Fitting a nanobody to a helical face of SUFU

How does a binder cover greasy and aromatic side chains while satisfying the charges scattered among them? That is the problem posed by this largely helical site on Suppressor of fused protein (SUFU) from an unclassified Pseudomonas. All structures and outcomes here are computed, and none has been tested in the lab.

The target sequence: MYEITLDDIWLEKAASSGNAIAQYWVPTSLKQGEIFLLPWRRSEAIEKWYKLSAEGGNPKSMMELAVLLFEKGNIEGFRHWNEQAAVTGYAEFIYGYGSYLAHEPDTYGFPYEPVQGYSLIHSLSILDGGGGMQENVKYKLPLIASKLTPSQILEAKEQSKKWISTHPPLSFFPDKLSR

The starting nanobody: EVQLQASGGGLVQAGGSLRLSCAASGRPISEFSVAWFRQAPGKEREFVTAINMFRGSTSYTDSVKGRFTISRDNAKNTVYLEMNSLKPEDTAVYYCATTLNSFILVLRKEKLYGYWGQGTQVTVSS

Co-folded model of the target and the binder:
Amino acid sequence: MYEITLDDIWLEKAASSGNAIAQYWVPTSLKQGEIFLLPWRRSEAIEKWYKLSAEGGNPKSMMELAVLLFEKGNIEGFRHWNEQAAVTGYAEFIYGYGSYLAHEPDTYGFPYEPVQGYSLIHSLSILDGGGGMQENVKYKLPLIASKLTPSQILEAKEQSKKWISTHPPLSFFPDKLSR
Amino acid sequence: EVQLQASGGGLVQAGGSLRLSCAASGRPISEFSVAWFRQAPGKEREFVTAINMFRGSTSYTDSVKGRFTISRDNAKNTVYLEMNSLKPEDTAVYYCATTLNSFILVLRKEKLYGYWGQGTQVTVSS
């Protein structure tokens, strides 16, 4: 028998006050079994906090929620949160979402939007390295380009410039989930 | 579309080491998150470790932290699992797998993996 620590109390208090980072860590701790709940109440609590955190802009929570919705058969929700995750500027999310829109490949029923897909992946061309991102962009862009006319490629490149100027700066998702 | 070949298993004494390889063909391995799963006799297949696409962020199940290291060699299109301080409870068939598409973050659920290699047997004797 023990005993909520002061750190646990502050974490739950911050989450209840709308802190999106704390709203990510509460359900993450529940998944690790650190808070005692019945299994079905734990699942409900996990989804509740991830939803609040994702709506508050936390990109880790967006993808955790997307996976949870996918596991429950809510594919529309999965697609929605993948799109929202791409808006945050993390290269991995942009690459995935752009690939889905271009159907290179897609198994989740994304709309076929190869111009937008090209545009998103082209925006990643300004990144240096990043564990193979440059190689992946060079691999993917010609595949999508084969589905486009020259004028559509020009349009996609103009959209890419607009995307970069109207969205958060490109970055890579954090290496580890640390506190 | 992508084919995975897992290899490097074998028989080893407790405390020993093995290195598993997961060689990919057809597409760049860095395009996927790649994971190792294992299935011990009479048990369900379980997550062991994963390396995320691009920057190579890693995740480990608790029982292997500090003993196992996952890594990626993009030039060889191969993911490795270095297994040290092996225990009899590590005995299992080890499978490598990749996500269906270019991205899914931090994946421990096997149903989210679409491309699977054949298993390689690891046996740790006491």

Numbering runs sequentially along each chain, with no antibody scheme. Initially, the binder's CDR1 loop lies against the target's Tyr139, CDR2 against Tyr95, and CDR3 across Met63, Val67 and Tyr108. Replacements are always in the binder, and each trial is compared with the baseline, the best design so far.

1. What happens with glycine in place of Ser57 in CDR2, and arginine in place of both Val106 and Lys109 in CDR3? Result: predicted affinity rises, and this becomes the baseline. Gly57 gives up a contact with the target's Asp175. Arg106 forms a salt bridge to the target's Glu64, where valine had no steady partner, and Arg109 turns lysine's packing on Glu71 into another. These pairings plausibly outweigh the nearby positive Lys31.

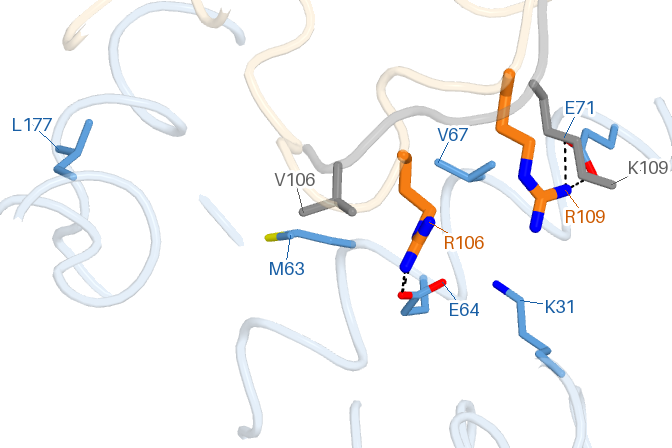
Arginines at 106 and 109 near the target's Lys31, Glu64 and Glu71, with old side chains gray, new ones orange and target residues blue. The close-ups each come from a single predicted structure, whose polar contacts are dashed; a bond that most other predictions lack is treated as absent in the text.

2. How about phenylalanine in place of Asn101, tyrosine in place of Phe103 and proline in place of Arg106? Result: predicted binding is about the same, so the baseline stays. Phe101 packs against the target's Val67, Phe78 and Tyr108, improving on asparagine's glancing contacts. Tyr103 leaves the target's Met63, however, and Pro106 forfeits the salt bridge. Gains and losses may cancel.

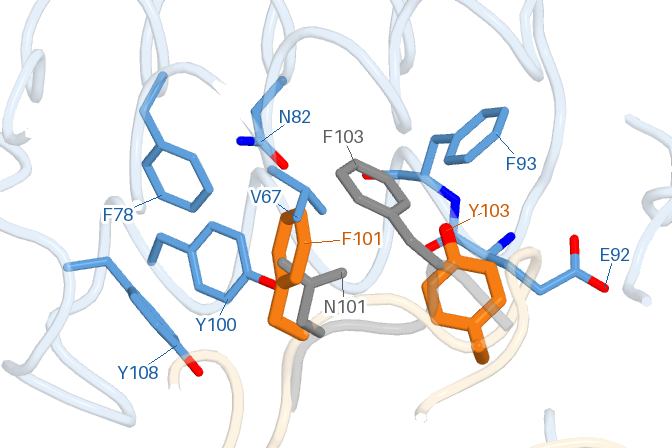
Phenylalanine at 101 and tyrosine at 103, with the target's Phe78, Phe93 and Tyr108.

3. What of arginine in place of Phe54, histidine in place of Arg55 and isoleucine in place of Leu105? Result: the design is predicted to bind far worse. No reliable complex emerges. Phe54 had rested on the target's Glu92, Tyr95 and Met133, and exchanging that ring for a charge is one possible cause.

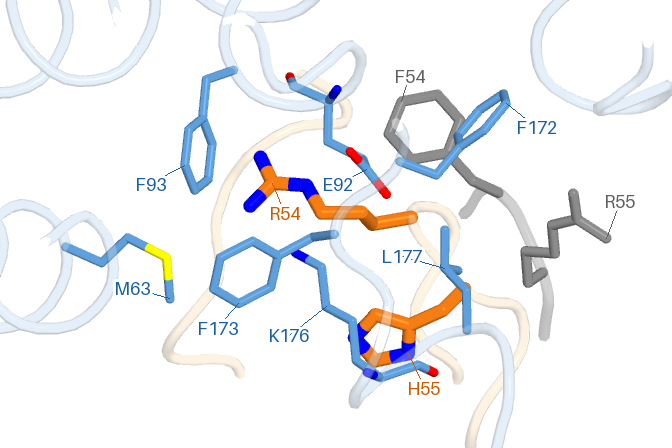
Arginine at 54 and histidine at 55, overlaid on the earlier pose, with the target's Glu92 and Phe172.

4. What does aspartate do in place of both Asn101 and Gly114? Result: predicted affinity falls sharply, and the binding position becomes uncertain. Gly114 had no steady contact, while Asn101 brushed the target's Phe78, Tyr100 and Tyr108. A carboxylate among those rings would probably shed water without finding a compensating charge.

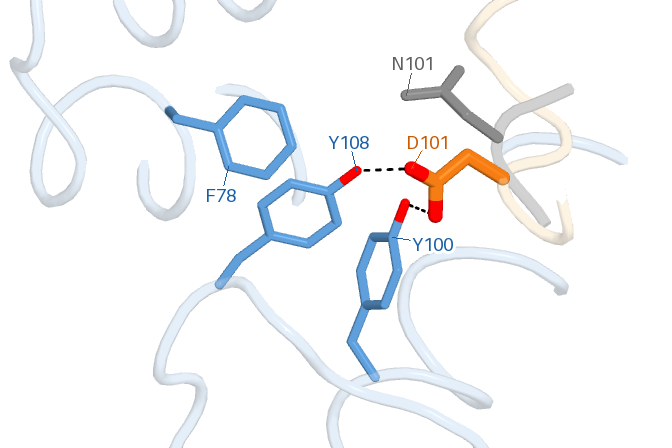
Aspartate at 101 with the target's Phe78, Tyr100 and Tyr108.

5. And proline in place of Met53, isoleucine in place of Asn101 and tyrosine in place of Ser102? Result: this is a far better predicted binder and the new baseline. The nanobody shifts. Ile101 nestles against the target's Phe78 and Tyr108, and Tyr102 trades serine's hydrogen bond to the Glu92 backbone for packing on Tyr95 and Gly96. Pro53 leaves the target's Tyr95. Fuller burial of nonpolar surface is a likely explanation, though the three share the credit.

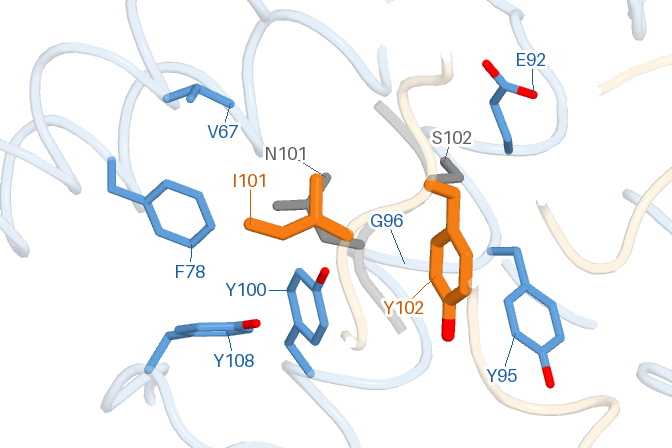
Isoleucine at 101 and tyrosine at 102, with the target's Phe78, Tyr95, Gly96 and Tyr108.

6. What follows from glutamine in place of Glu31, tryptophan in place of Thr99 and tyrosine in place of Phe103? Result: predicted binding is much weaker, with no dependable pose. Glutamine cannot keep Glu31's salt bridge to the target's Lys140, and tryptophan adds bulk where threonine only grazed Tyr108. Phe103's seat on the target's Met63 and Phe93 may also be disturbed.

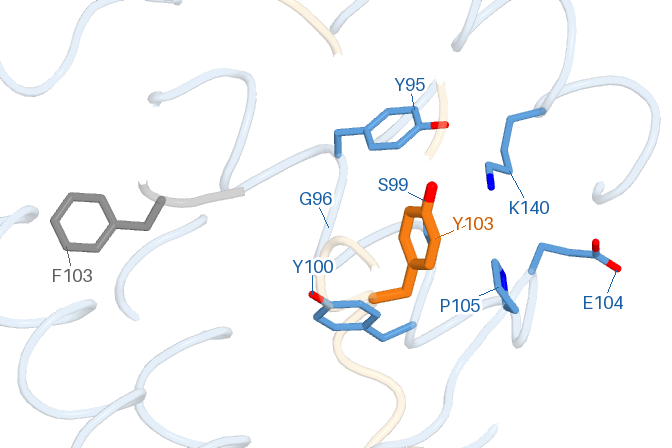
Tyrosine at 103, overlaid on the earlier pose, with the target's Tyr95, Gly96 and Tyr100.

7. How does the binder fare with methionine in place of Pro53, isoleucine in place of Tyr102 and tyrosine in place of Phe103? Result: it is predicted to bind far worse. Met53 hardly reaches the target. Ile102 leaves the target's Tyr95 and Gly96 for Met63 and Phe93, where Phe103 used to sit, and Tyr103 has no stable contact. The loop appears to have slipped out of register.

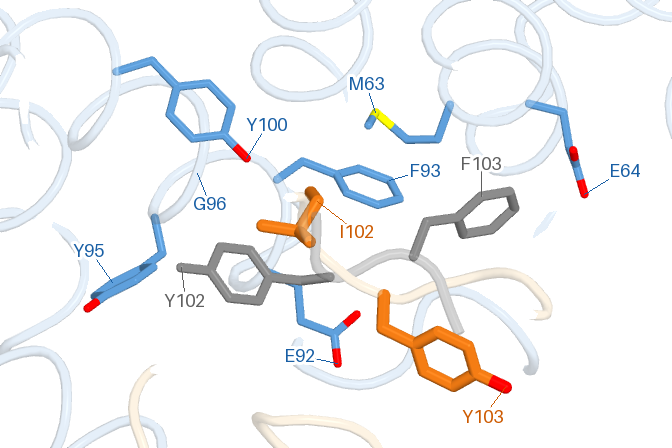
Isoleucine at 102 and tyrosine at 103, with the target's Met63, Phe93 and Tyr95.

8. What about lysine in place of Arg27, serine in place of Tyr102 and asparagine in place of Arg106? Result: predicted affinity drops steeply, and the complex cannot be placed with confidence. The old residues touched the target's Pro105, Tyr95 and Glu64, respectively. Serine cannot cover what tyrosine did, nor can asparagine form a salt bridge, and either could contribute.

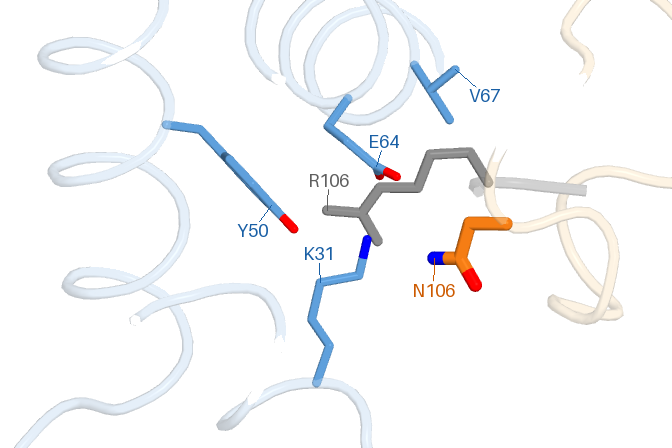
Asparagine at 106 with the target's Lys31, Glu64 and Val67.

9. What comes of phenylalanine in place of Tyr102, tyrosine in place of Arg106 and isoleucine in place of Leu112? Result: a much poorer predicted binder. Phe102 keeps the contacts with the target's Tyr95 and Gly96. Tyr106 swaps the salt bridge for packing on the target's Met63, while Ile112 loses Val67 and only grazes Phe70. Neighbouring contacts also vanish, suggesting that the loop sits less snugly.

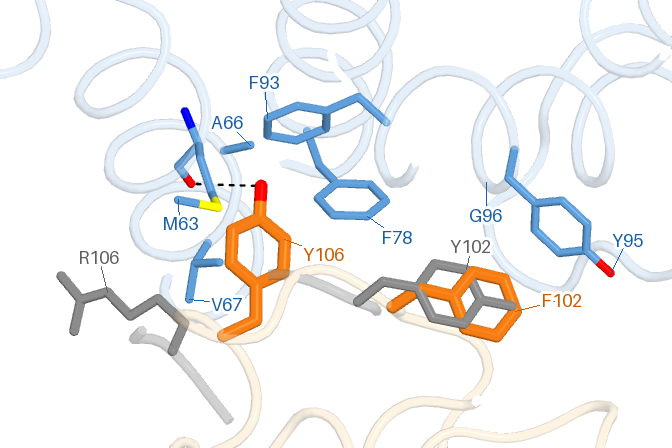
Phenylalanine at 102 and tyrosine at 106, with the target's Met63, Val67 and Tyr95.

10. How about glutamate in place of Ile101, proline in place of Arg106 and phenylalanine in place of Arg109? Result: the design is predicted to bind far worse and finds no convincing pose. The salt bridges these arginines made to the target's Glu64 and Glu71 become impossible. As in trial 4, an acid also replaces the residue facing the target's Phe78, probably at a cost.

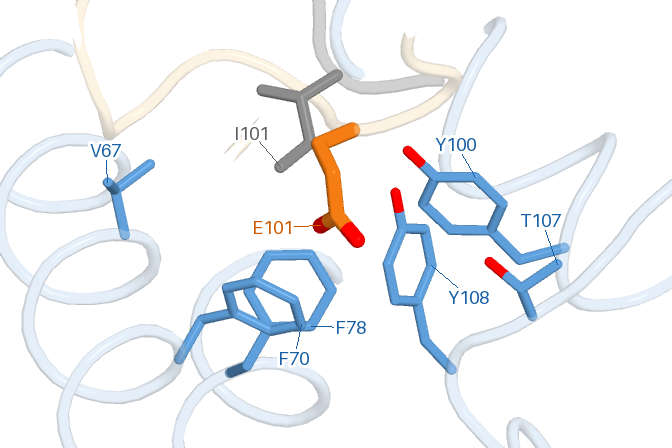
Glutamate at 101, overlaid on the earlier pose, with the target's Val67, Phe78 and Tyr108.

11. What happens with lysine in place of Ser30, tyrosine in place of Phe54 and leucine in place of Phe103? Result: predicted affinity falls a long way. Lys30 gains the target's Tyr139, and Tyr54 keeps phenylalanine's partners while adding Asn136. Leu103 holds the target's Met63 and Phe93 but loses Lys60 and Glu64. That smaller footprint may matter, though the contacts hardly explain so large a drop.

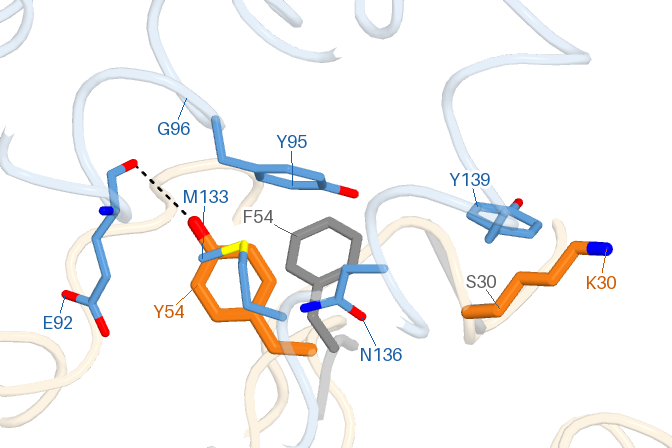
Lysine at 30 and tyrosine at 54, with the old binder overlaid on the new pose, near the target's Tyr95, Asn136 and Tyr139.

12. And aspartate in place of Arg55 with proline in place of Tyr102? Result: predicted binding is far poorer. Asp55 lacks arginine's hydrogen bond to the target's Gly129 backbone. Pro102 leaves the target's Tyr95 and Gly96 for Tyr100, Pro105 and Tyr108. The nanobody moves and its Glu31 loses the target's Tyr139, so the disruption seems to spread across loops.

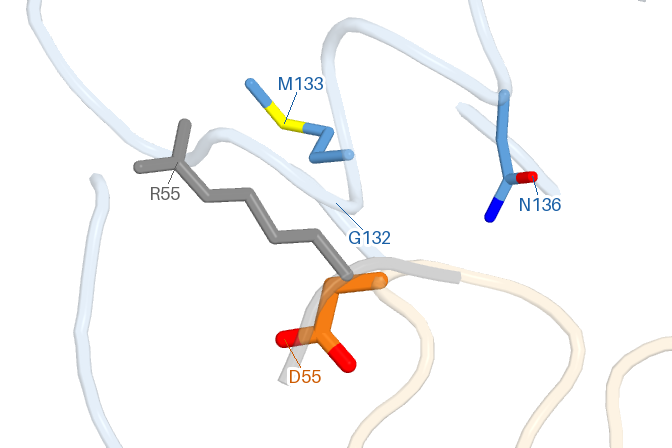
Aspartate at 55, with the old binder overlaid on the new pose, near the target's Gly132 and Met133.

13. What of phenylalanine in place of Leu100 and serine in place of Arg106? Result: the design is predicted to bind better and becomes the baseline. Phe100 keeps leucine's backbone hydrogen bond to the target's Tyr100 and its packing on Pro105 and Tyr108, perhaps fitting those rings more closely. Ser106 still touches the target's Val67 but gives up the salt bridge, which is dispensable in this combination.

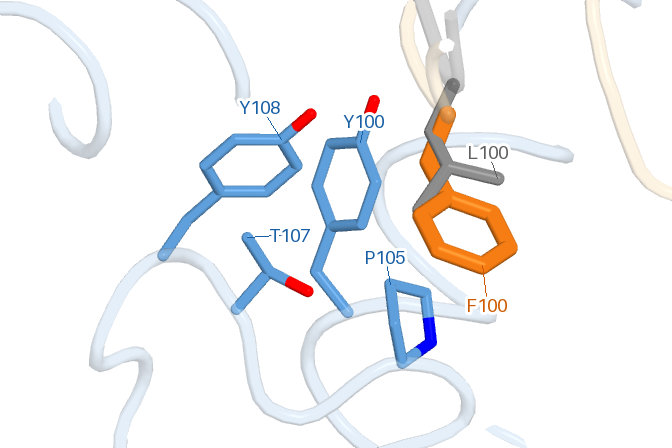
Phenylalanine at 100 with the target's Tyr100, Pro105 and Tyr108.

14. What follows from alanine in place of Pro53, tyrosine in place of Phe100 and arginine in place of Leu105? Result: predicted affinity falls. The new tyrosine preserves phenylalanine's contacts, while Ala53 and Arg105 lose what were only faint ones. The binder's Arg109 drops a salt bridge it had to the target's Glu64, which may contribute.

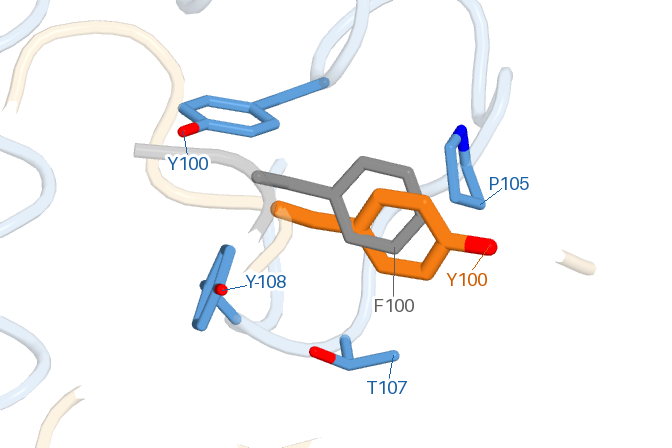
Tyrosine at binder position 100 with the target's Tyr100, Pro105 and Tyr108.

15. How about histidine in place of Asn52, tyrosine in place of Phe100 and arginine in place of Ser106? Result: this is a poorer predicted binder. His52 loses asparagine's hydrogen bond to the target's Glu92, the tyrosine adds Thr107, and the pose shifts. Arg106 pairs with the target's Glu64 while Arg109 lets go of it, so the restored salt bridge may add little.

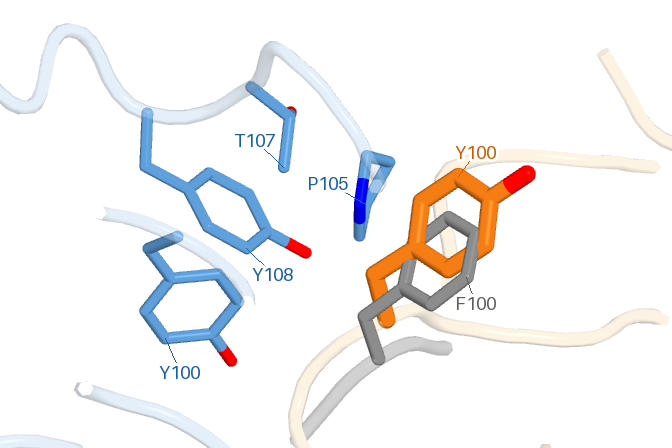
Tyrosine at binder position 100 with the target's Pro105, Thr107 and Tyr108.

16. What comes of tyrosine in place of Arg55, arginine in place of Ile101 and leucine in place of Arg109? Result: the design is predicted to bind much worse. Tyr55 leaves the target's Phe172. Arg101 hydrogen bonds to the target's Asn82 but brings charge against Phe78 and Tyr108. Leu109 keeps its packing yet loses both salt bridges. Charge seems to have moved from where it is paired to where it is not.

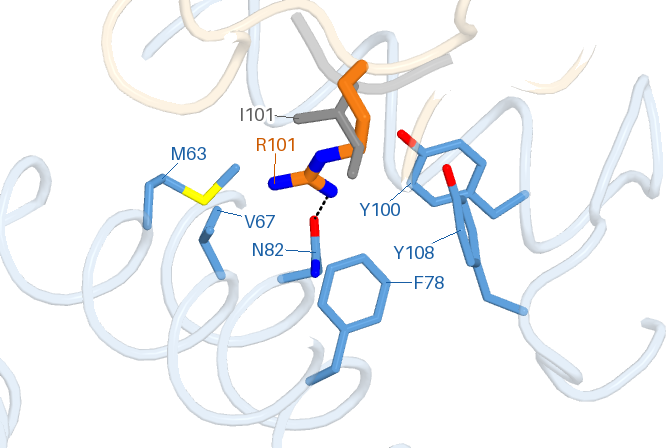
Arginine at 101 with the target's Phe78, Asn82 and Tyr108.

17. And lysine in place of Arg27, serine in place of Tyr102 and aspartate in place of Phe103? Result: predicted affinity plunges. Lys27 loses arginine's salt bridge to the target's Glu104, and Ser102 abandons Tyr95 and Gly96. Asp103 retains only the target's Met63 from phenylalanine's broad patch and sits near the negative Glu64. Lost packing and repulsion probably compound each other.

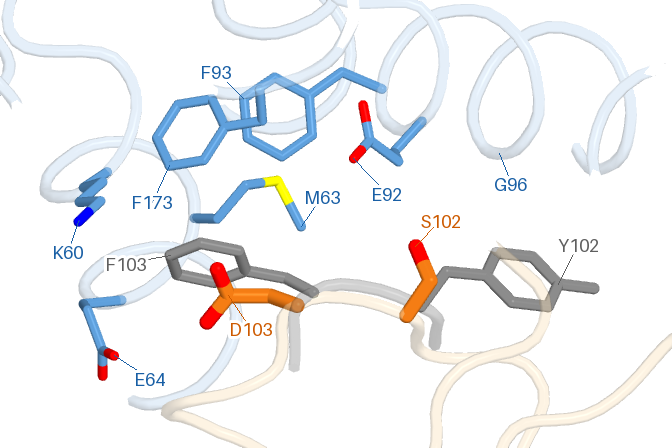
Serine at 102 and aspartate at 103, with the target's Met63, Glu64 and Phe93.

18. What happens with arginine in place of Phe54, tryptophan in place of Phe100 and leucine in place of Phe103? Result: a far poorer predicted binder. The pose shifts, and Arg54 loses the target's Tyr95, Trp100 loses Tyr108, and Leu103 loses Lys60, Glu64 and Phe173. None seems to fit its patch as phenylalanine did.

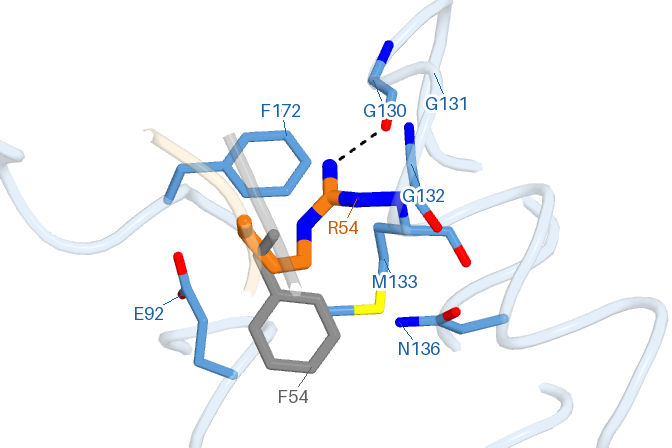
Arginine at 54 with the target's Glu92, Met133 and Phe172.

The best design is the baseline from trial 13, which carries Pro53, Gly57, Phe100, Ile101, Tyr102, Ser106 and Arg109. It has a confidently modelled interface and is predicted to bind far better than the starting nanobody.

Its sequence: EVQLQASGGGLVQAGGSLRLSCAASGRPISEFSVAWFRQAPGKEREFVTAINPFRGGTSYTDSVKGRFTISRDNAKNTVYLEMNSLKPEDTAVYYCATTFIYFILSLRREKLYGYWGQGTQVTVSS

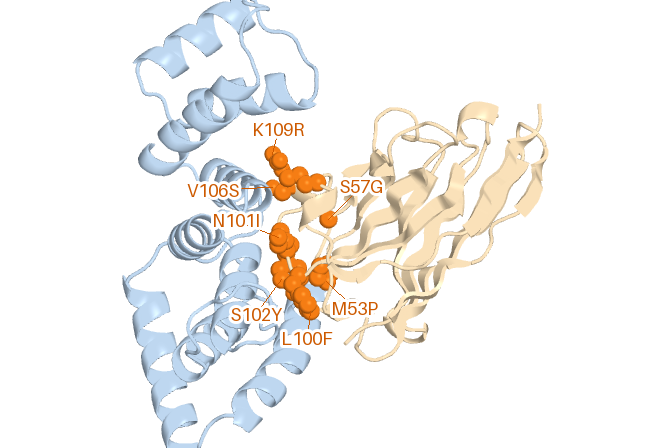
The final complex, with the target pale blue, the binder pale orange and side chains that differ from the start as orange spheres.

What does this target want? Replacements came in groups, so individual roles remain inferences, but the predictions favor a nonpolar, mostly aromatic run in CDR3. That means phenylalanine at 100 against the target's Pro105 and Tyr108, a hydrophobic residue such as isoleucine at 101 against Phe78, tyrosine at 102 over Tyr95 and Gly96, and phenylalanine at 103 on Met63 and Phe93. The binder's Phe54 and Leu112 extend this packing.

Around it, the predictions favor matched polar partners: the binder's Arg109 with the target's Glu64 and Glu71, Arg27 with Glu104, Asn52 with Glu92, and Glu31 with Tyr139. Serine suffices at 106. They disfavor charge at binder positions 54, 101 and 103, giving up the rings at 102 and 103, and a neutral residue at 109.